A binder to this site on a VapC family toxin, from a type II toxin-antitoxin system of a Candidatus Pacearchaeota archaeon, has to cover a highly charged surface. Helices crowded with aspartate and glutamate lie beside basic residues and a few hydrophobic ones, and burying any of those charges costs it some of its water. The binder is a nanobody, numbered sequentially along its chain. All structures and outcomes here are computed, and none is measured in an assay.

Target: MEIEMVFLDSSFIISYINKRDNNHNLALKIMAKILSGNYGRICLSDYVFSECATIFFKIFKDIKKTEIICRKLKEDMSFYIDKDIFEETFEIFIEQKNTKLSFVDCSIITLMRKNNINYLATFDKDFNEIDGIKVVS

Starting design: QVQLVESGGGLVQAGGSLRLSCAASGFTRNRRYRAWYRQAPGKEREWVAAISGSGSSTKYADSVKGRFTISRDNAKNTVYLQMNSLKPEDTAVYYCYVPSLKMYWGQGTQVTVSA

Predicted complex (target, then binder):
Amino acid sequence: MEIEMVFLDSSFIISYINKRDNNHNLALKIMAKILSGNYGRICLSDYVFSECATIFFKIFKDIKKTEIICRKLKEDMSFYIDKDIFEETFEIFIEQKNTKLSFVDCSIITLMRKNNINYLATFDKDFNEIDGIKVVS
Amino acid sequence: QVQLVESGGGLVQAGGSLRLSCAASGFTRNRRYRAWYRQAPGKEREWVAAISGSGSSTKYADSVKGRFTISRDNAKNTVYLQMNSLKPEDTAVYYCYVPSLKMYWGQGTQVTVSA
Repeated sequence: MEIEMVFLDSSFIISYINKRDNNHNLALKIMAKILSGNYGRICLSDYVFSECATIFFKIFKDIKKTEIICRKLKEDMSFYIDKDIFEETFEIFIEQKNTKLSFVDCSIITLMRKNNINYLATFDKDFNEIDGIKVVS
Repeated sequence: QVQLVESGGGLVQAGGSLRLSCAASGFTRNRRYRAWYRQAPGKEREWVAAISGSGSSTKYADSVKGRFTISRDNAKNTVYLQMNSLKPEDTAVYYCYVPSLKMYWGQGTQVTVSA
């Protein structure tokens, strides 16, 4: 009930997994902080999974390697986008003015707010100053 | 200036009914997704019901399904929550909500259901 989850976005996950990513070492440090700190556990959604799976296959060009990564990622998949979450997400997406958040990014905001999840691991600075979201740094 | 104004709260006996209203003004786009949340003393604010901008899609928390109905009148830019078969556990401040990167909340209206 009072579990402090850390939501992971696609950019963080890709950086964490891909050794050649410019943010790989920073992603490792942030993940170590999450696992050693007062955070409960990590989570993500089917939308974030879908984005990651597509990108990992594109990066590695190896379906067997992609499968291994995806099976581990599925273990932390906690949320599915339903019609209500979709409608709220769309509202947030079309009403943004000075940010360039993707539809998936807006779904993260919706899910975090609806589920009282306060912490997000991301490299996208557009998430700083979003009501109800604290970026793990 | 964005405003969300709830009305219709009050004291009612268990089994009774109330109808809440949320009038919206000052949004640049009028047919906005709306949700109702509620917060009982000492508890976190919890989602209750939502309606799409057109009114074609509605959803309810399990705890209120079959008892509460959300609807809208887009000519008046107003969303309603009809609450039937009220129980003491429905006692809370009820808030109207419009999502954006900034969360827009109404002031809240108190609903108290006596045994």

At the start, CDR1 faces the acidic surface, with Arg29 and Arg32 forming salt bridges to the target's Glu91 and Glu95. CDR2 lies near the target's Lys83 and Asp84, while CDR3 runs past its Arg113 to Asp131. Each variant is compared with the reference, the best design up to that point.

The binder bearing Y33F+S52T is predicted to outperform the starting design and becomes the reference. Phe33 in CDR1 still lies against the target's Glu87, Glu88 and Glu91, but gives up the tyrosine's hydrogen bonds, including those to Asp84 and Glu88. Thr52 in CDR2 packs against the target's Glu87, which serine only grazed. The added methyl may improve the fit, though neither mutation is tested alone.

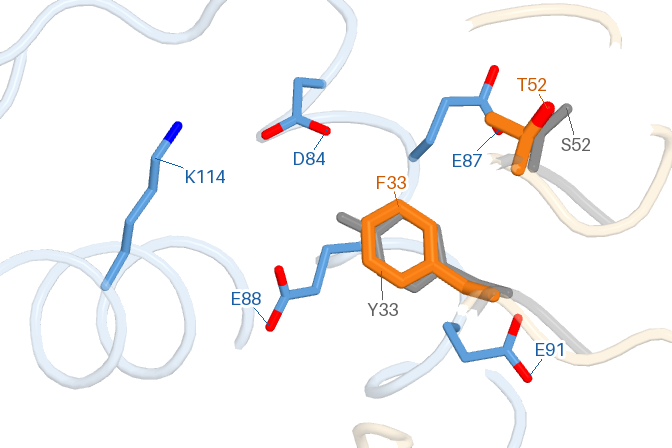
Y33F+S52T near the target's Asp84, Glu87, Glu88 and Glu91, with old side chains gray, new ones orange and target residues blue. In every panel, a dashed line is a polar contact in that particular model; only those that persist from model to model count as bonds in the text.

Given R29Y+F33Y, expected binding is greatly diminished, and no reliable complex emerges. Tyr33 was already accommodated in the starting design, so suspicion falls on position 29, where a neutral ring cannot replace arginine's salt bridges to the target's Glu91 and Glu95.

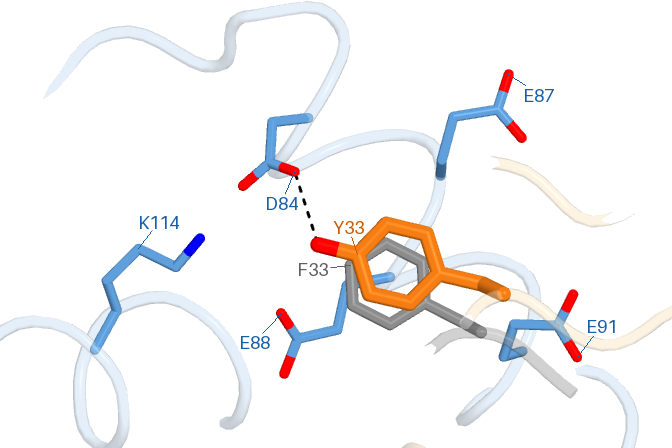
F33Y beside the target's Asp84, Glu87, Glu88 and Glu91.

The R32Y+K59N mutations severely compromise predicted affinity, leaving the binding mode uncertain. In the reference, Arg32 packs and pairs with the target's Glu91 and Glu95, and Lys59 in CDR2 pairs with its Asp82. Removing positive charge opposite an acidic surface is a plausible cause, but the blame cannot be divided.

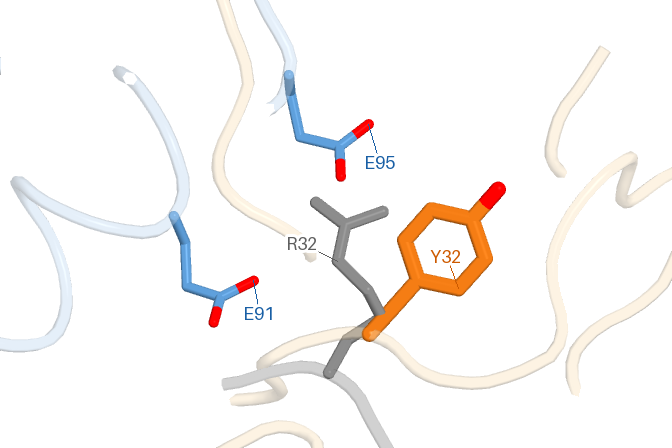
R32Y with the target's Glu91 and Glu95.

When R32F+F33S is introduced into the reference, modelled binding is greatly weakened, again without a trustworthy structure. Phenylalanine has no charge to offer the target's Glu91 and Glu95, and serine is probably too small to cover its Glu87, Glu88 and Glu91. Either loss could matter.

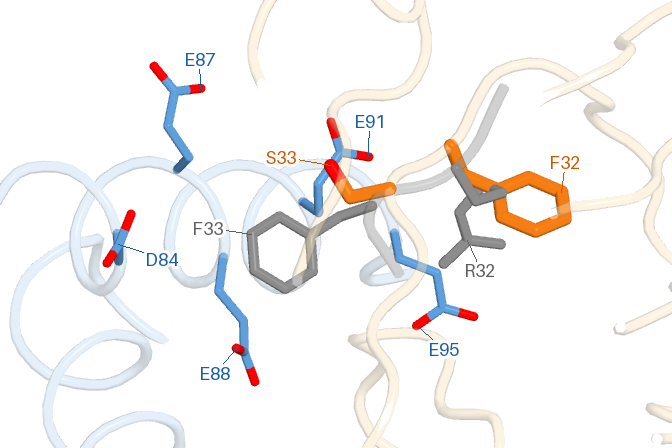
R32F+F33S among the target's Asp84, Glu87, Glu88, Glu91 and Glu95.

The binder bearing R32W+A50I falls far short of the reference in prediction. Trp32 rests on the target's Glu88 and Glu91 without salt bridges, and Ile50 in CDR2 meets its Lys114, whereas alanine just brushed Asp84. The nanobody shifts, moving Phe33 toward the target's Ile85, Thr110 and Lys114 and separating Arg29 from Glu95. The new packing apparently cannot repay the lost charge pairing.

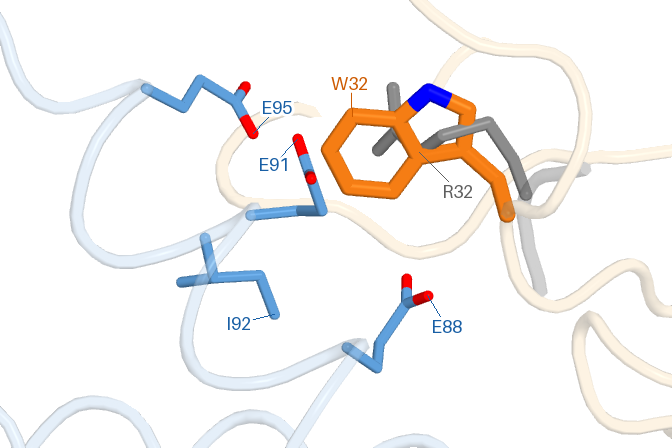
R32W near the target's Glu88, Glu91, Ile92 and Glu95, with the old binder superposed on the new pose.

With R29Q, binding is expected to drop sharply, and the nanobody cannot be placed with confidence. Glutamine is long and polar but neutral. Since this mutation stands alone, it suggests that hydrogen-bonding ability is not enough opposite the target's Glu91 and Glu95, and that arginine's charge matters.

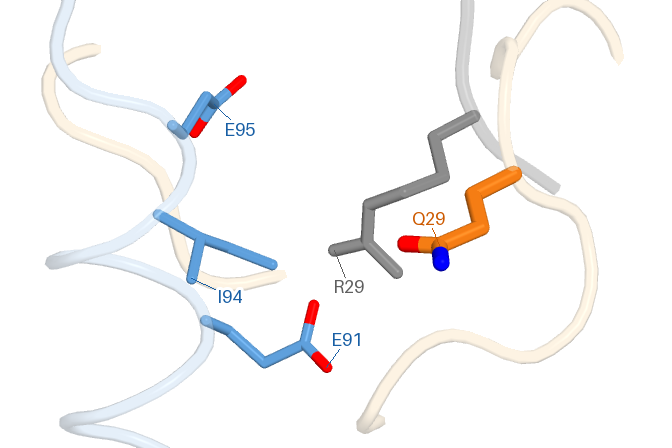
R29Q near the target's Glu91, Ile94 and Glu95.

The F33V mutation costs a great deal of predicted affinity. Valine still touches the target's Glu87 and Glu91 but no longer reaches Glu88. Arg29 also loses its salt bridge to the target's Glu95, and Pro99 its packing on Glu91. A broad ring here seems to help seat the neighboring contacts.

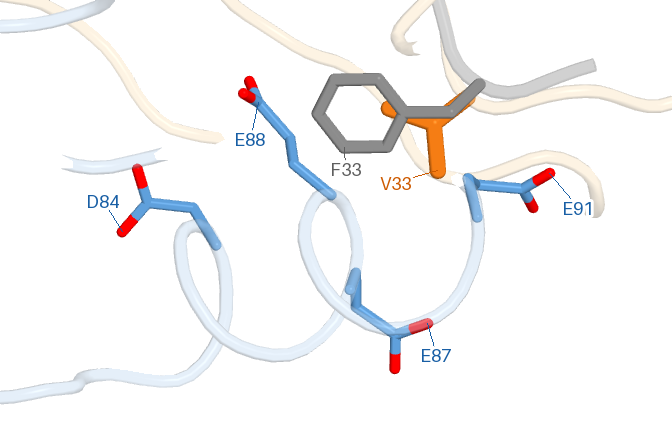
F33V facing the target's Asp84, Glu87, Glu88 and Glu91.

When M103A is introduced, computed binding improves, and the mutation is carried forward. Met103 in CDR3 packed against the target's Arg113 and Asp131, which alanine hardly reaches, and backbone hydrogen bonding to Asp131 is lost. Tyr97 gains a hydrogen bond to the target's Glu88, but the binder's Glu44 and Lys59 approach like charges. These contacts do not readily explain the gain.

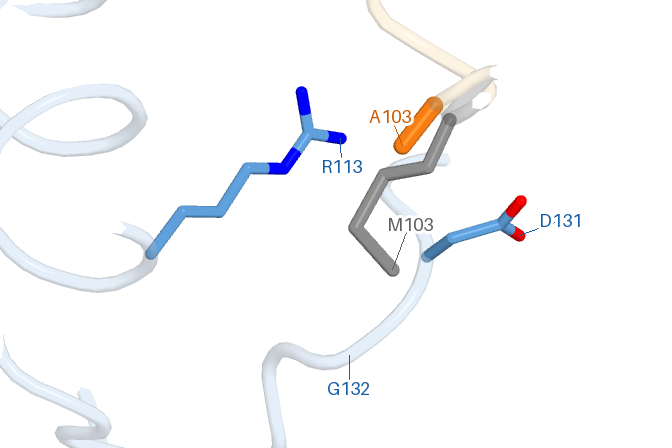
M103A beside the target's Arg113, Asp131 and Gly132.

The binder bearing R32K+Y97F is predicted to do far worse than the reference, with no dependable complex. Lysine keeps the charge facing the target's Glu91 and Glu95 but lacks arginine's flat, widely bonding guanidinium group. Phe97 in CDR3 lacks the hydroxyl that linked the target's Glu88 and Arg113. Both mutations look conservative, and either could be responsible.

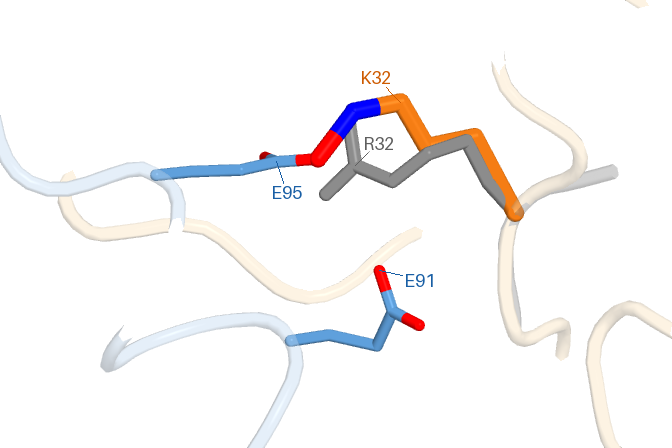
R32K with the target's Glu91 and Glu95.

Given F33D+A103D, expected binding is much diminished and the orientation is unresolved. Asp33 replaces the ring with a carboxylate facing the target's Glu87, Glu88 and Glu91, while Asp103 would sit near its Arg113 and Asp131. Repulsion and lost packing are likely contributors.

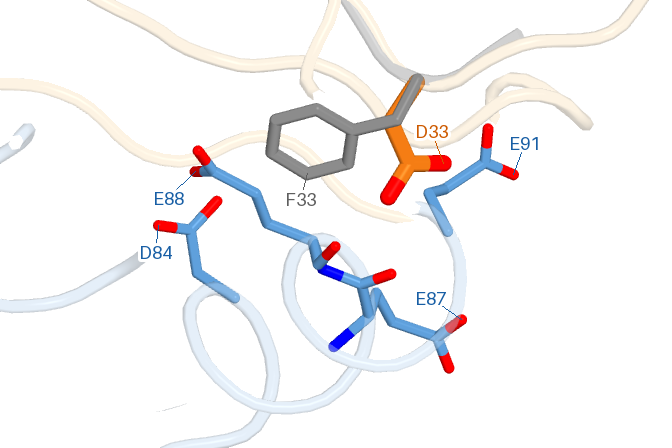
F33D near the target's Asp84, Glu87, Glu88 and Glu91, with the variant superposed on the earlier design's pose.

The P99F mutation lowers predicted affinity. Pro99 in CDR3 fits against the target's Glu88, Glu91 and Ile92, whereas phenylalanine lies on Glu88, Arg113 and Lys114. The nanobody moves, Arg32 trades its salt bridge with the target's Glu91 for one with Glu88, and Arg29 loses Glu95. The ring may be too bulky, or the loop may need proline's rigidity.

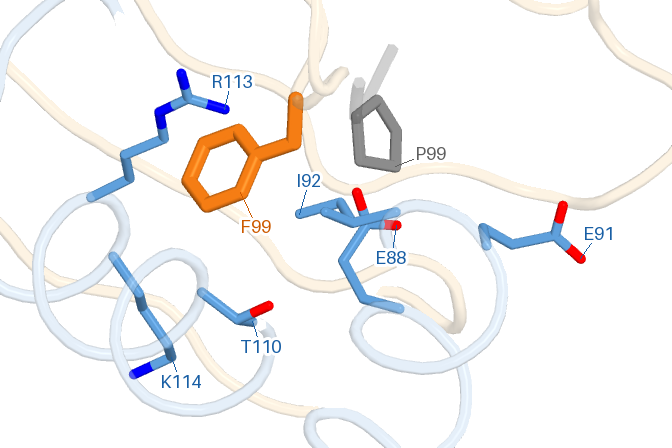
P99F among the target's Glu88, Glu91, Ile92, Arg113 and Lys114.

When R29Y+S100I is introduced, modelled binding weakens drastically and no credible arrangement is found. Ser100 in CDR3 bonds to the target's Arg113 through backbone, which isoleucine could in principle preserve. Losing Arg29's pairing with the target's Glu91 and Glu95 may suffice, as R29Q suggests, so little is learned about position 100.

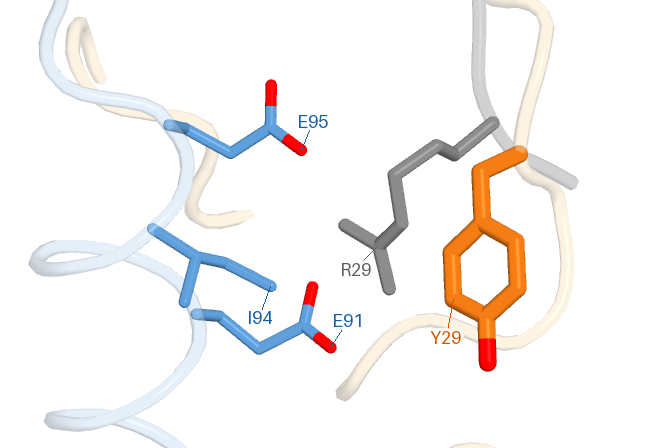
R29Y near the target's Glu91, Ile94 and Glu95, with the variant superposed on the earlier design's pose.

The binder bearing F33L+T52S is predicted to trail the reference by a wide margin. Leu33 touches the same target glutamates as phenylalanine, but Ser52 has no stable hold on the target's Glu87, and Tyr97 loses its hydrogen bond to Glu88. A flat ring may fit better than a branched chain, though the loss of threonine is not separable.

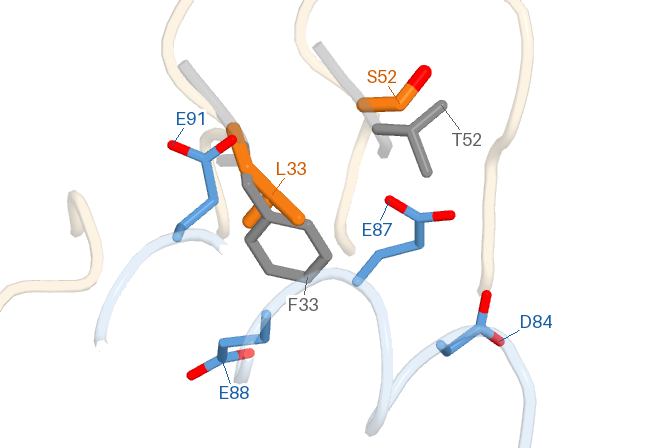
F33L+T52S beside the target's Asp84, Glu87, Glu88 and Glu91.

Given F33Y+K59Y, expected binding improves, and this variant becomes the reference. Tyr33 keeps the ring's packing and adds a hydrogen bond to the target's Asp84. Tyr59 gives up the salt bridge to the target's Asp82, but spreads over Lys83, Asp84 and Glu87 and removes a positive charge near Lys114. A neutral ring may suit this mixed patch, although the credit belongs to the pair.

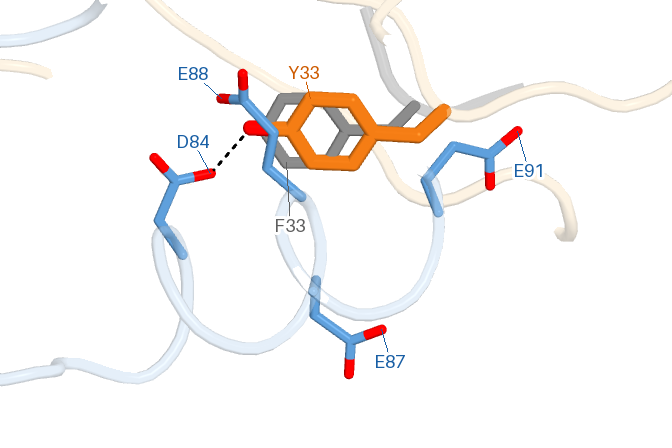
F33Y with the target's Asp84, Glu87, Glu88 and Glu91.

The L101K mutation leaves predicted affinity about the same and is not kept. Lysine at this CDR3 position retains leucine's packing on the target's Gln96, Thr99 and Ile130, and its backbone bonds. It adds a salt bridge to the target's Glu129 and hydrogen bonds to Thr99 and the Lys97 backbone, perhaps only enough to repay the cost of shedding water.

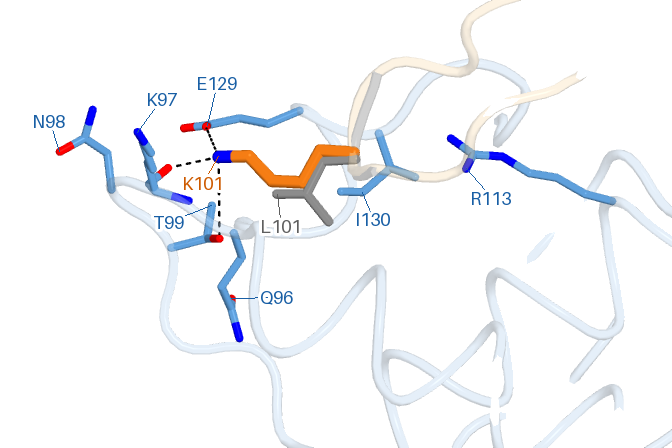
L101K among the target's Gln96, Lys97, Thr99, Glu129 and Ile130.

The best design overall carries S52T+K59Y+M103A, with position 33 back to tyrosine. It has a confidently modelled interface and is predicted to bind far better than the start.

Final design: QVQLVESGGGLVQAGGSLRLSCAASGFTRNRRYRAWYRQAPGKEREWVAAITGSGSSTYYADSVKGRFTISRDNAKNTVYLQMNSLKPEDTAVYYCYVPSLKAYWGQGTQVTVSA

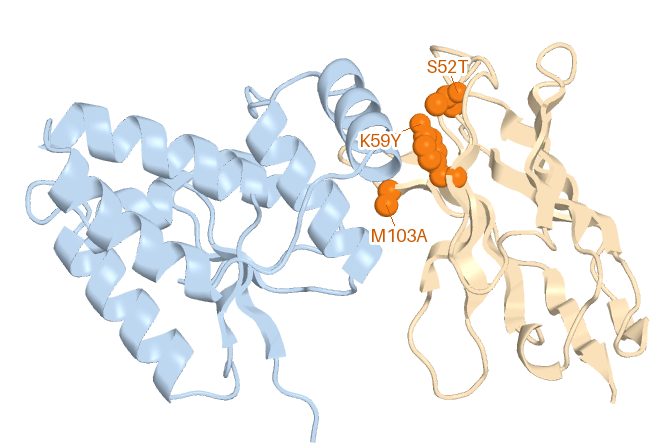
The final complex, with the target pale blue, the binder pale orange and side chains that differ from the start as orange spheres.

The predictions favor arginine at binder positions 29 and 32, facing the target's Glu91 and Glu95, although Arg32 is only ever replaced alongside another mutation. They favor an aromatic ring at 33, tyrosine or phenylalanine, across the target's Glu87, Glu88 and Glu91, with Thr52 and Tyr59 adding packing nearby.

In CDR3, the favored arrangement has Tyr97 bridging the target's Glu88 and Arg113, compact Pro99 against its Ile92, and backbone hydrogen bonds to its Arg113 and Asp131. Binder position 101 accepts leucine or lysine, and 103 does better with alanine than methionine. The changes to avoid, on these predictions, are neutralizing the CDR1 arginines, putting a small, aliphatic or acidic side chain at 33, and placing a bulky ring at 99.